Student: Which surface does this minibinder cover? Its target is a DUF7683 domain-containing protein from Enterobacteriaceae.

Target sequence: MIVYSIDVYSKTDELLLYEIIISQRNVAALYDIMGISDEDEADFSHGIGVYNINEKQARLLEKLIGKIFYSEDLIFQLSGGEL

Starting binder: NNAKRIAQMFRKKSGGLFEILKIPGDVPPELRQRGEERFEELEELLEIFDELSPEEQEEFIEELRQALRELYEAVMEVLEALERSQ

This is the structural model for those sequences.
């Protein structure tokens, strides 16, 4: 089973600060929000890719998960991994 | 540096895949060996990555991604064999 997370980094030192786990029921919506192309679909579904999250995508993710997390002082990436 | 963040996640993902290779079960030894070889190859590439300049790191990401994809495929063969033996 692939578990997806929003990985949050400090812009200052580029270190991973924390992860926000995406509930399995919200995973299907990630494809549209992240604009996953047909070319990237296999990697995305297998948890291989790492994708930058821009502000527009972050705001959509906030609505999806019901949590405000965006700050322009942080860097956000979406990743997945086998559990 | 974007490349460094991506490589950090690839290292984390490879560790998770390697744990699957350790699951006990009746799996053809060549499948486990192939998975271990792909893991070692990716680890070697990550060591090379750590020594590259930022510009070289950006160009090297696709090499890391391809190696991770190969590891994933090898590990899934092991997982499928484990599921059949269960």

Tutor: The modelled site spans several strands, their neighbouring loops and part of a helix. All structures and binding effects here are computed, not measured.

Student: Suppose I introduce Asn1Lys and Arg69Leu into the binder. What happens to binding?

Tutor: Predicted binding decreases, so the start stays. Position 1 is in a loop and 69 in helix 3, but neither design docks reliably, so contacts cannot explain it.

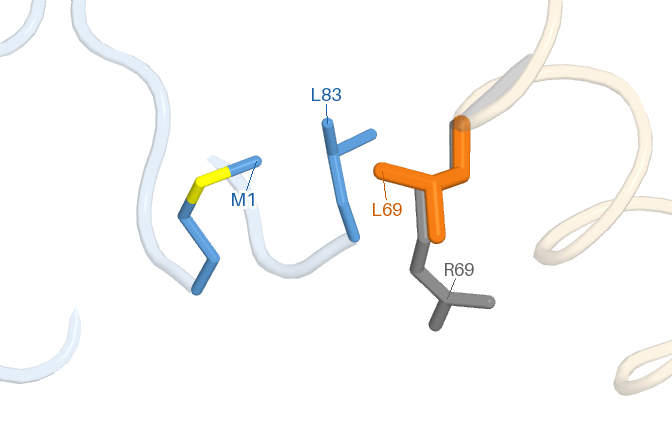
Arg69Leu near target Met1 and Leu83, with the old binder overlaid on the new pose (old side chain gray, new orange, target blue). Only one of the repeated predictions is pictured each time, with dashes for its possible hydrogen bonds; the text goes by what most predictions agree on, which may be fewer bonds.

Student: Give me a call on Lys12Gln with Tyr72Ala: keep, cut, or indifferent?

Tutor: Cut; predicted binding worsens. Helix 1 loses a positive charge and helix 3 an aromatic ring, again with no trustworthy pose to interpret.

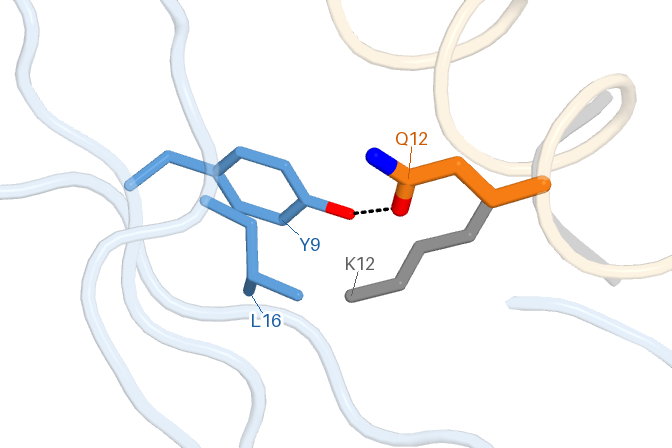
Lys12Gln near target Tyr9 and Leu16, with the old binder overlaid.

Student: Sort Leu79Arg: stronger binder, weaker binder, or no change?

Tutor: A far stronger binder in prediction, and now the best design so far. A definite pose appears, with this helix 3 arginine forming a salt bridge to target Glu82. Leucine cannot pair with a carboxylate, so the charge plausibly helps position the binder.

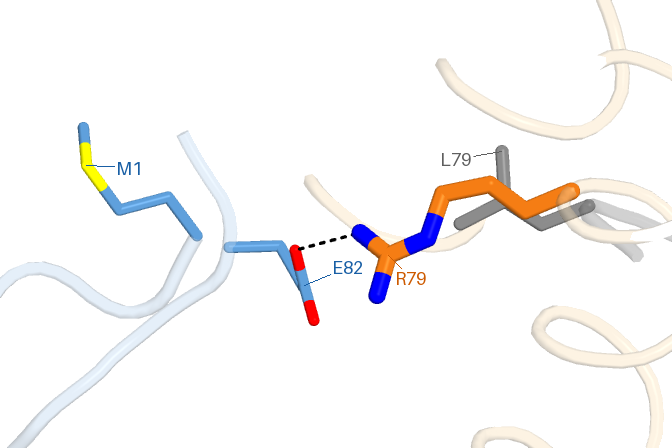
Leu79Arg beside target Met1 and Glu82.

Student: Building on that, what happens with Met9Tyr, Arg65Lys and Leu68Phe?

Tutor: Predicted binding decreases sharply. Before, Met9 in helix 1 rests on target Val50, while in helix 3 Arg65 pairs with target Asp43 and Leu68 meets target Ile48. Afterwards the pose is uncertain, and no single edit can be blamed.

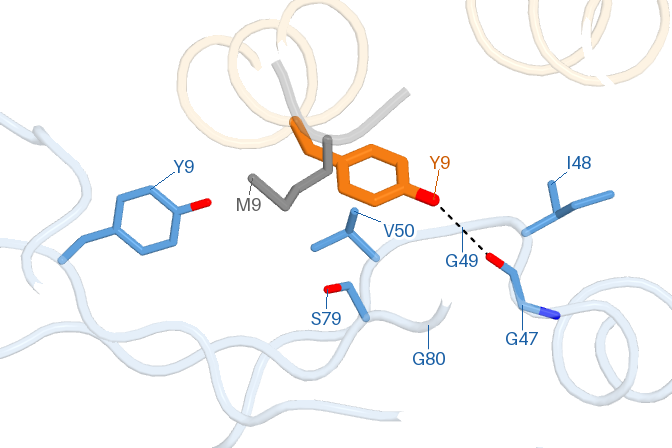
Met9Tyr near target Gly47, Gly49, Val50 and Ser79.

Student: Keep or cut Ile20Leu with Leu68Phe?

Tutor: Cut; predicted binding worsens greatly. Ile20 in helix 1 lies against target Glu82, and binder Leu68 against target Ile48. Both replacements are hydrophobic, yet reliable docking disappears, suggesting that shape matters at one or both positions.

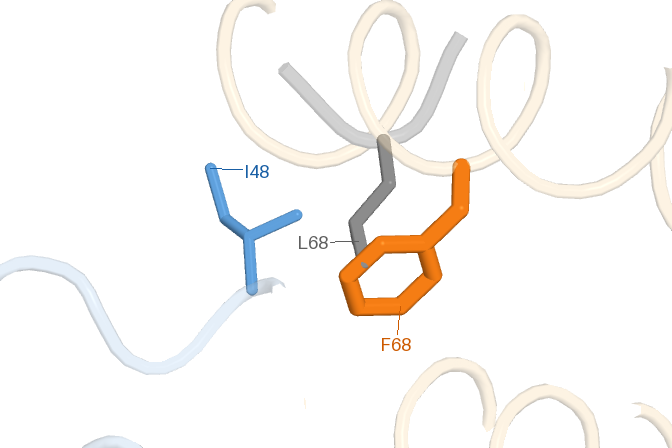
Leu68Phe beside target Ile48.

Student: Is Arg5Tyr stronger, weaker or unchanged?

Tutor: Far weaker, by prediction. Arg5 in helix 1 lies along target Tyr9 and Ile75 and forms a salt bridge with target Glu14. Tyrosine offers packing surface but no positive charge, which may be why the variant finds no settled pose.

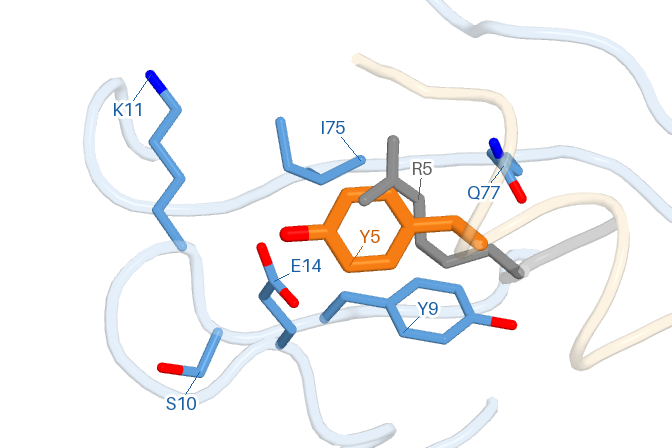
Arg5Tyr near target Tyr9, Glu14, Ile75 and Gln77.

Student: What if I introduce Asn1Asp and Arg79Tyr?

Tutor: Expected binding falls steeply. Binder Asn1 has a backbone hydrogen bond to target Glu14, and Arg79 its bridge to target Glu82; the variant has no dependable placement. Adding a negative charge near one glutamate and removing a positive charge near another could both hurt.

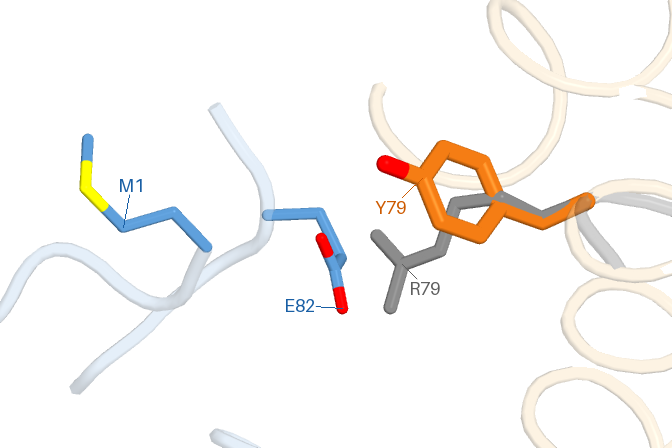
Arg79Tyr overlaid on the earlier pose, near target Met1 and Glu82.

Student: Your call on Gln8Phe, Ile20Gly and Tyr72Thr?

Tutor: Cut; predicted binding is far worse. Gln8 in helix 1 only grazes target Tyr9 and Leu16, Ile20 contacts target Glu82, and Tyr72 covers target His46 and Ile48. Docking becomes uncertain. Glycine removes packing and can loosen a helix, but its effect is not isolated.

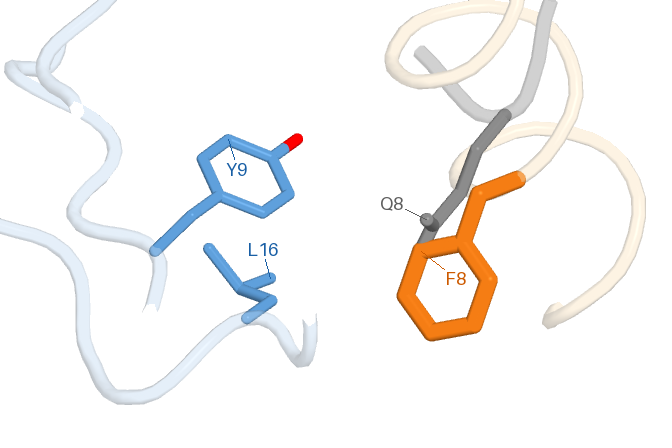
Gln8Phe overlaid on the earlier pose, near target Tyr9 and Leu16.

Student: Which bin for Ile6Leu with Tyr72Gln?

Tutor: A much weaker predicted binder. Ile6 in helix 1 touches target Val50, and binder Tyr72 sits on target His46 and Ile48; afterwards no clear pose remains. Altered branching or a polar amide against isoleucine might spoil that packing.

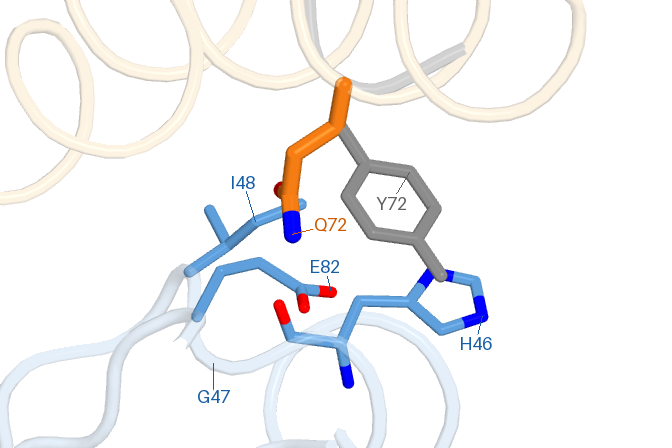
Tyr72Gln overlaid on the earlier pose, near target His46 and Ile48.

Student: What happens with Asn1Ser, Met9Asn and Arg65Lys?

Tutor: Predicted binding increases greatly, making this the best design so far. Ser1 keeps the backbone bond to target Glu14. Asn9 still touches target Val50 and adds a hydrogen bond to target Ser79. Lys65 rests on target Ile48 instead of bridging to target Asp43. The new hydrogen bond may help, but the edits share the credit.

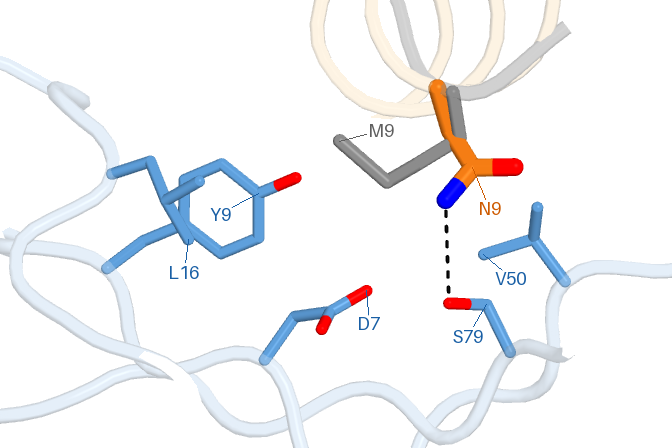
Met9Asn near target Asp7, Val50 and Ser79.

Student: Keep or cut Asn9Tyr with Ser14Ala?

Tutor: Keep; predicted binding improves, giving a new best design so far. Binder Tyr9 hydrogen-bonds to the backbone of target Gly47 and Gly49 and lies against target Gly49, Val50 and Ser79. Glycines leave their backbone accessible, which probably suits a ring tipped with a hydroxyl. Position 14 in helix 1 has no lasting contact either way, though alanine may steady the helix.

Elsewhere, binder Lys4 and Gln8 gain bonds to the backbone of target Asp13 and Glu14, and binder Lys13 shifts its bond from target Gly47 to His46. Binder Ile6 and Phe10 lose their packing on target Val50.

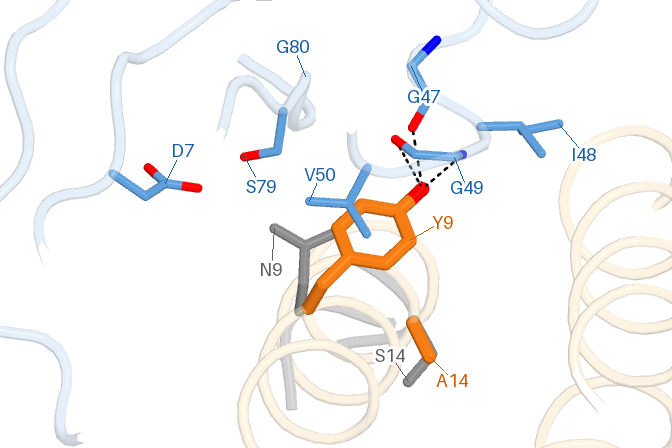
Asn9Tyr and Ser14Ala, with target Gly47, Gly49, Val50 and Ser79.

Student: How would you sort Leu17Gly with Leu68Phe?

Tutor: Far weaker in prediction. Leu17 in helix 1 leans on target Glu82, and binder Leu68 on target Ile48; the variant has no reliable pose. Every variant containing Leu68Phe fares badly, hinting that the ring fits poorly, but it never appears alone, and glycine could also hurt.

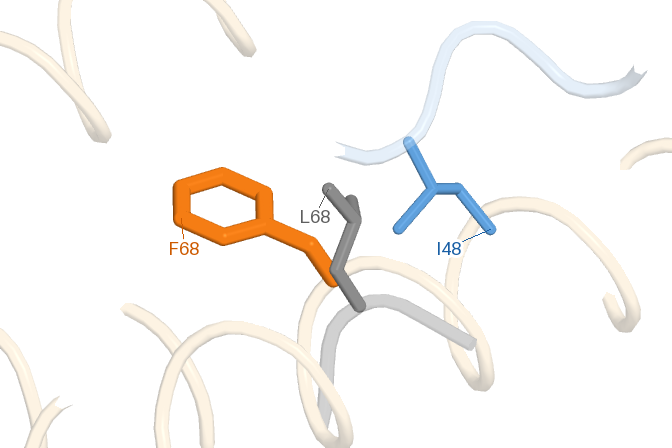
Leu68Phe overlaid on the earlier pose, beside target Ile48.

Student: Suppose I introduce Tyr9Asn, Tyr72Phe and Val75Ile?

Tutor: Predicted binding decreases. Asn9 regains its bond to target Ser79 but loses those to the glycines, and the surrounding contacts revert. Phe72 still covers target His46 and Ile48, while position 75 in helix 3 has no steady contact before or after. That points to losing binder Tyr9 as the likely cost.

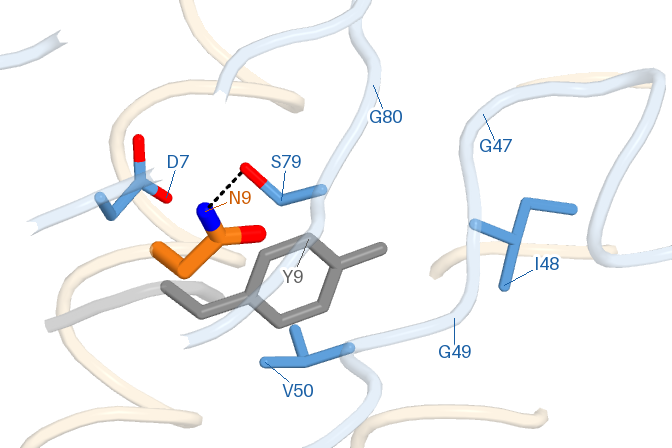
Tyr9Asn near target Gly47, Gly49, Val50 and Ser79.

Student: Keep, cut, or indifferent on Ile6Ala with Lys65Arg?

Tutor: Indifferent; predicted binding is about flat, so neither is carried forward. Ala6 gives up a faint touch on target Val50. In the best design so far, Lys65 both meets target Ile48 and pairs with target Asp43; Arg65 instead bridges target Asp40 and Asp43 and hydrogen-bonds to target Tyr51. Binder Arg79 regains a bridge to target Glu82, while Arg5 leaves target Gln77. The extra polar contacts bring no evident gain.

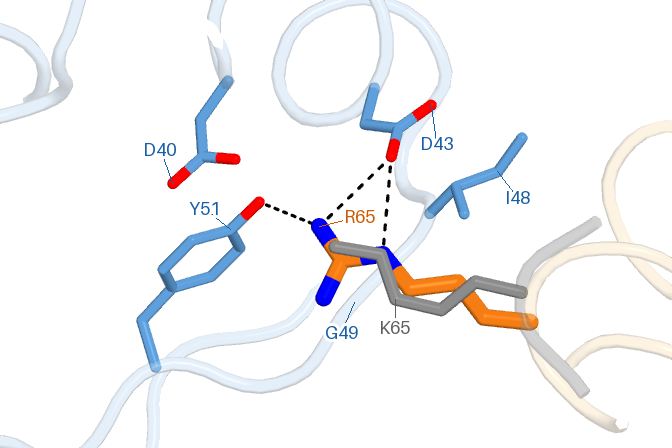
Lys65Arg near target Asp40, Asp43, Ile48 and Tyr51.

Student: Stronger, weaker or no change for Tyr72Val?

Tutor: Essentially no predicted change, so tyrosine stays. Valine still contacts target His46 and Ile48, and binder Arg79 gains a bond to the backbone of target Leu83. A smaller nonpolar side chain apparently suffices.

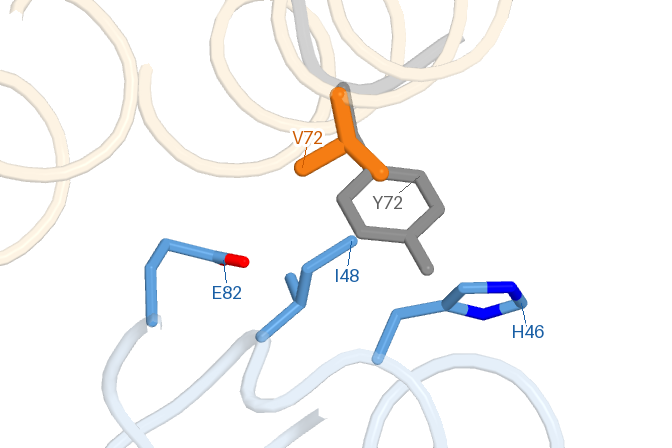
Tyr72Val beside target His46 and Ile48.

Student: What happens with Tyr72Phe alone?

Tutor: Predicted binding stays put, and tyrosine is retained. Phenylalanine covers the same target His46 and Ile48, so the hydroxyl seems dispensable. This edit is therefore an unlikely cause of the earlier decline alongside Tyr9Asn and Val75Ile.

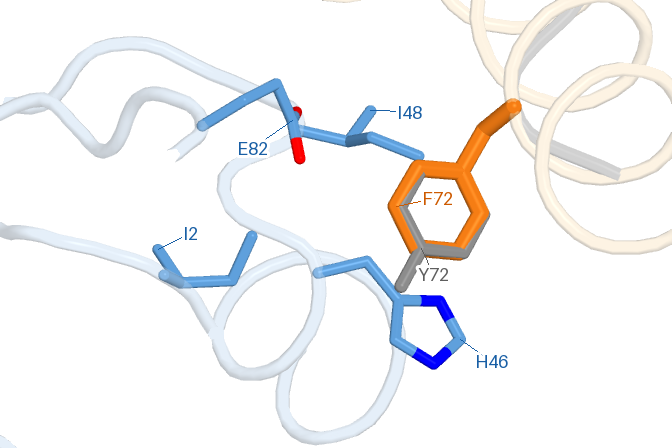
Tyr72Phe beside target His46 and Ile48.

Student: Which design ranks highest overall?

Tutor: The one carrying Asn1Ser, Met9Tyr, Ser14Ala, Arg65Lys and Leu79Arg relative to the start. It has a confidently modelled interface and far better predicted binding.

Final binder: SNAKRIAQYFRKKAGGLFEILKIPGDVPPELRQRGEERFEELEELLEIFDELSPEEQEEFIEELKQALRELYEAVMEVREALERSQ

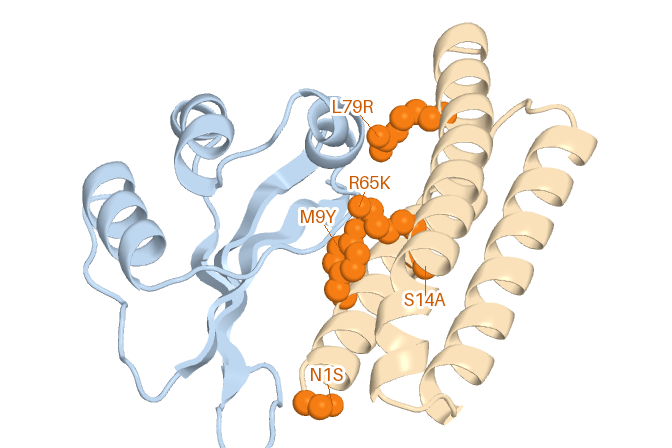
The whole final complex, target pale blue and binder pale orange, with side chains that differ from the start as orange spheres.

Student: So what does this target want from a binder?

Tutor: The predictions favor positive side chains facing its acidic residues. In helix 1, Arg5, Lys12 and Lys13 pair with target Glu14, Glu19 and Glu82 respectively; in helix 3, Lys65 and Arg69 pair with target Asp43. Arginine is also favored at binder position 79, although its salt bridge does not persist in the final model.

At binder position 9 they favor tyrosine, reaching the target's glycine-rich loop. Around target Ile48 they favor nonpolar packing from binder Leu68 and from tyrosine, phenylalanine or valine at 72, while binder Leu17 and Ile20 lie against target Glu82.

They argue most directly against tyrosine at binder position 5. Less certainly, since these come with other edits, they disfavor phenylalanine at 68, glycine at 17 or 20, and alanine, threonine or glutamine at 72.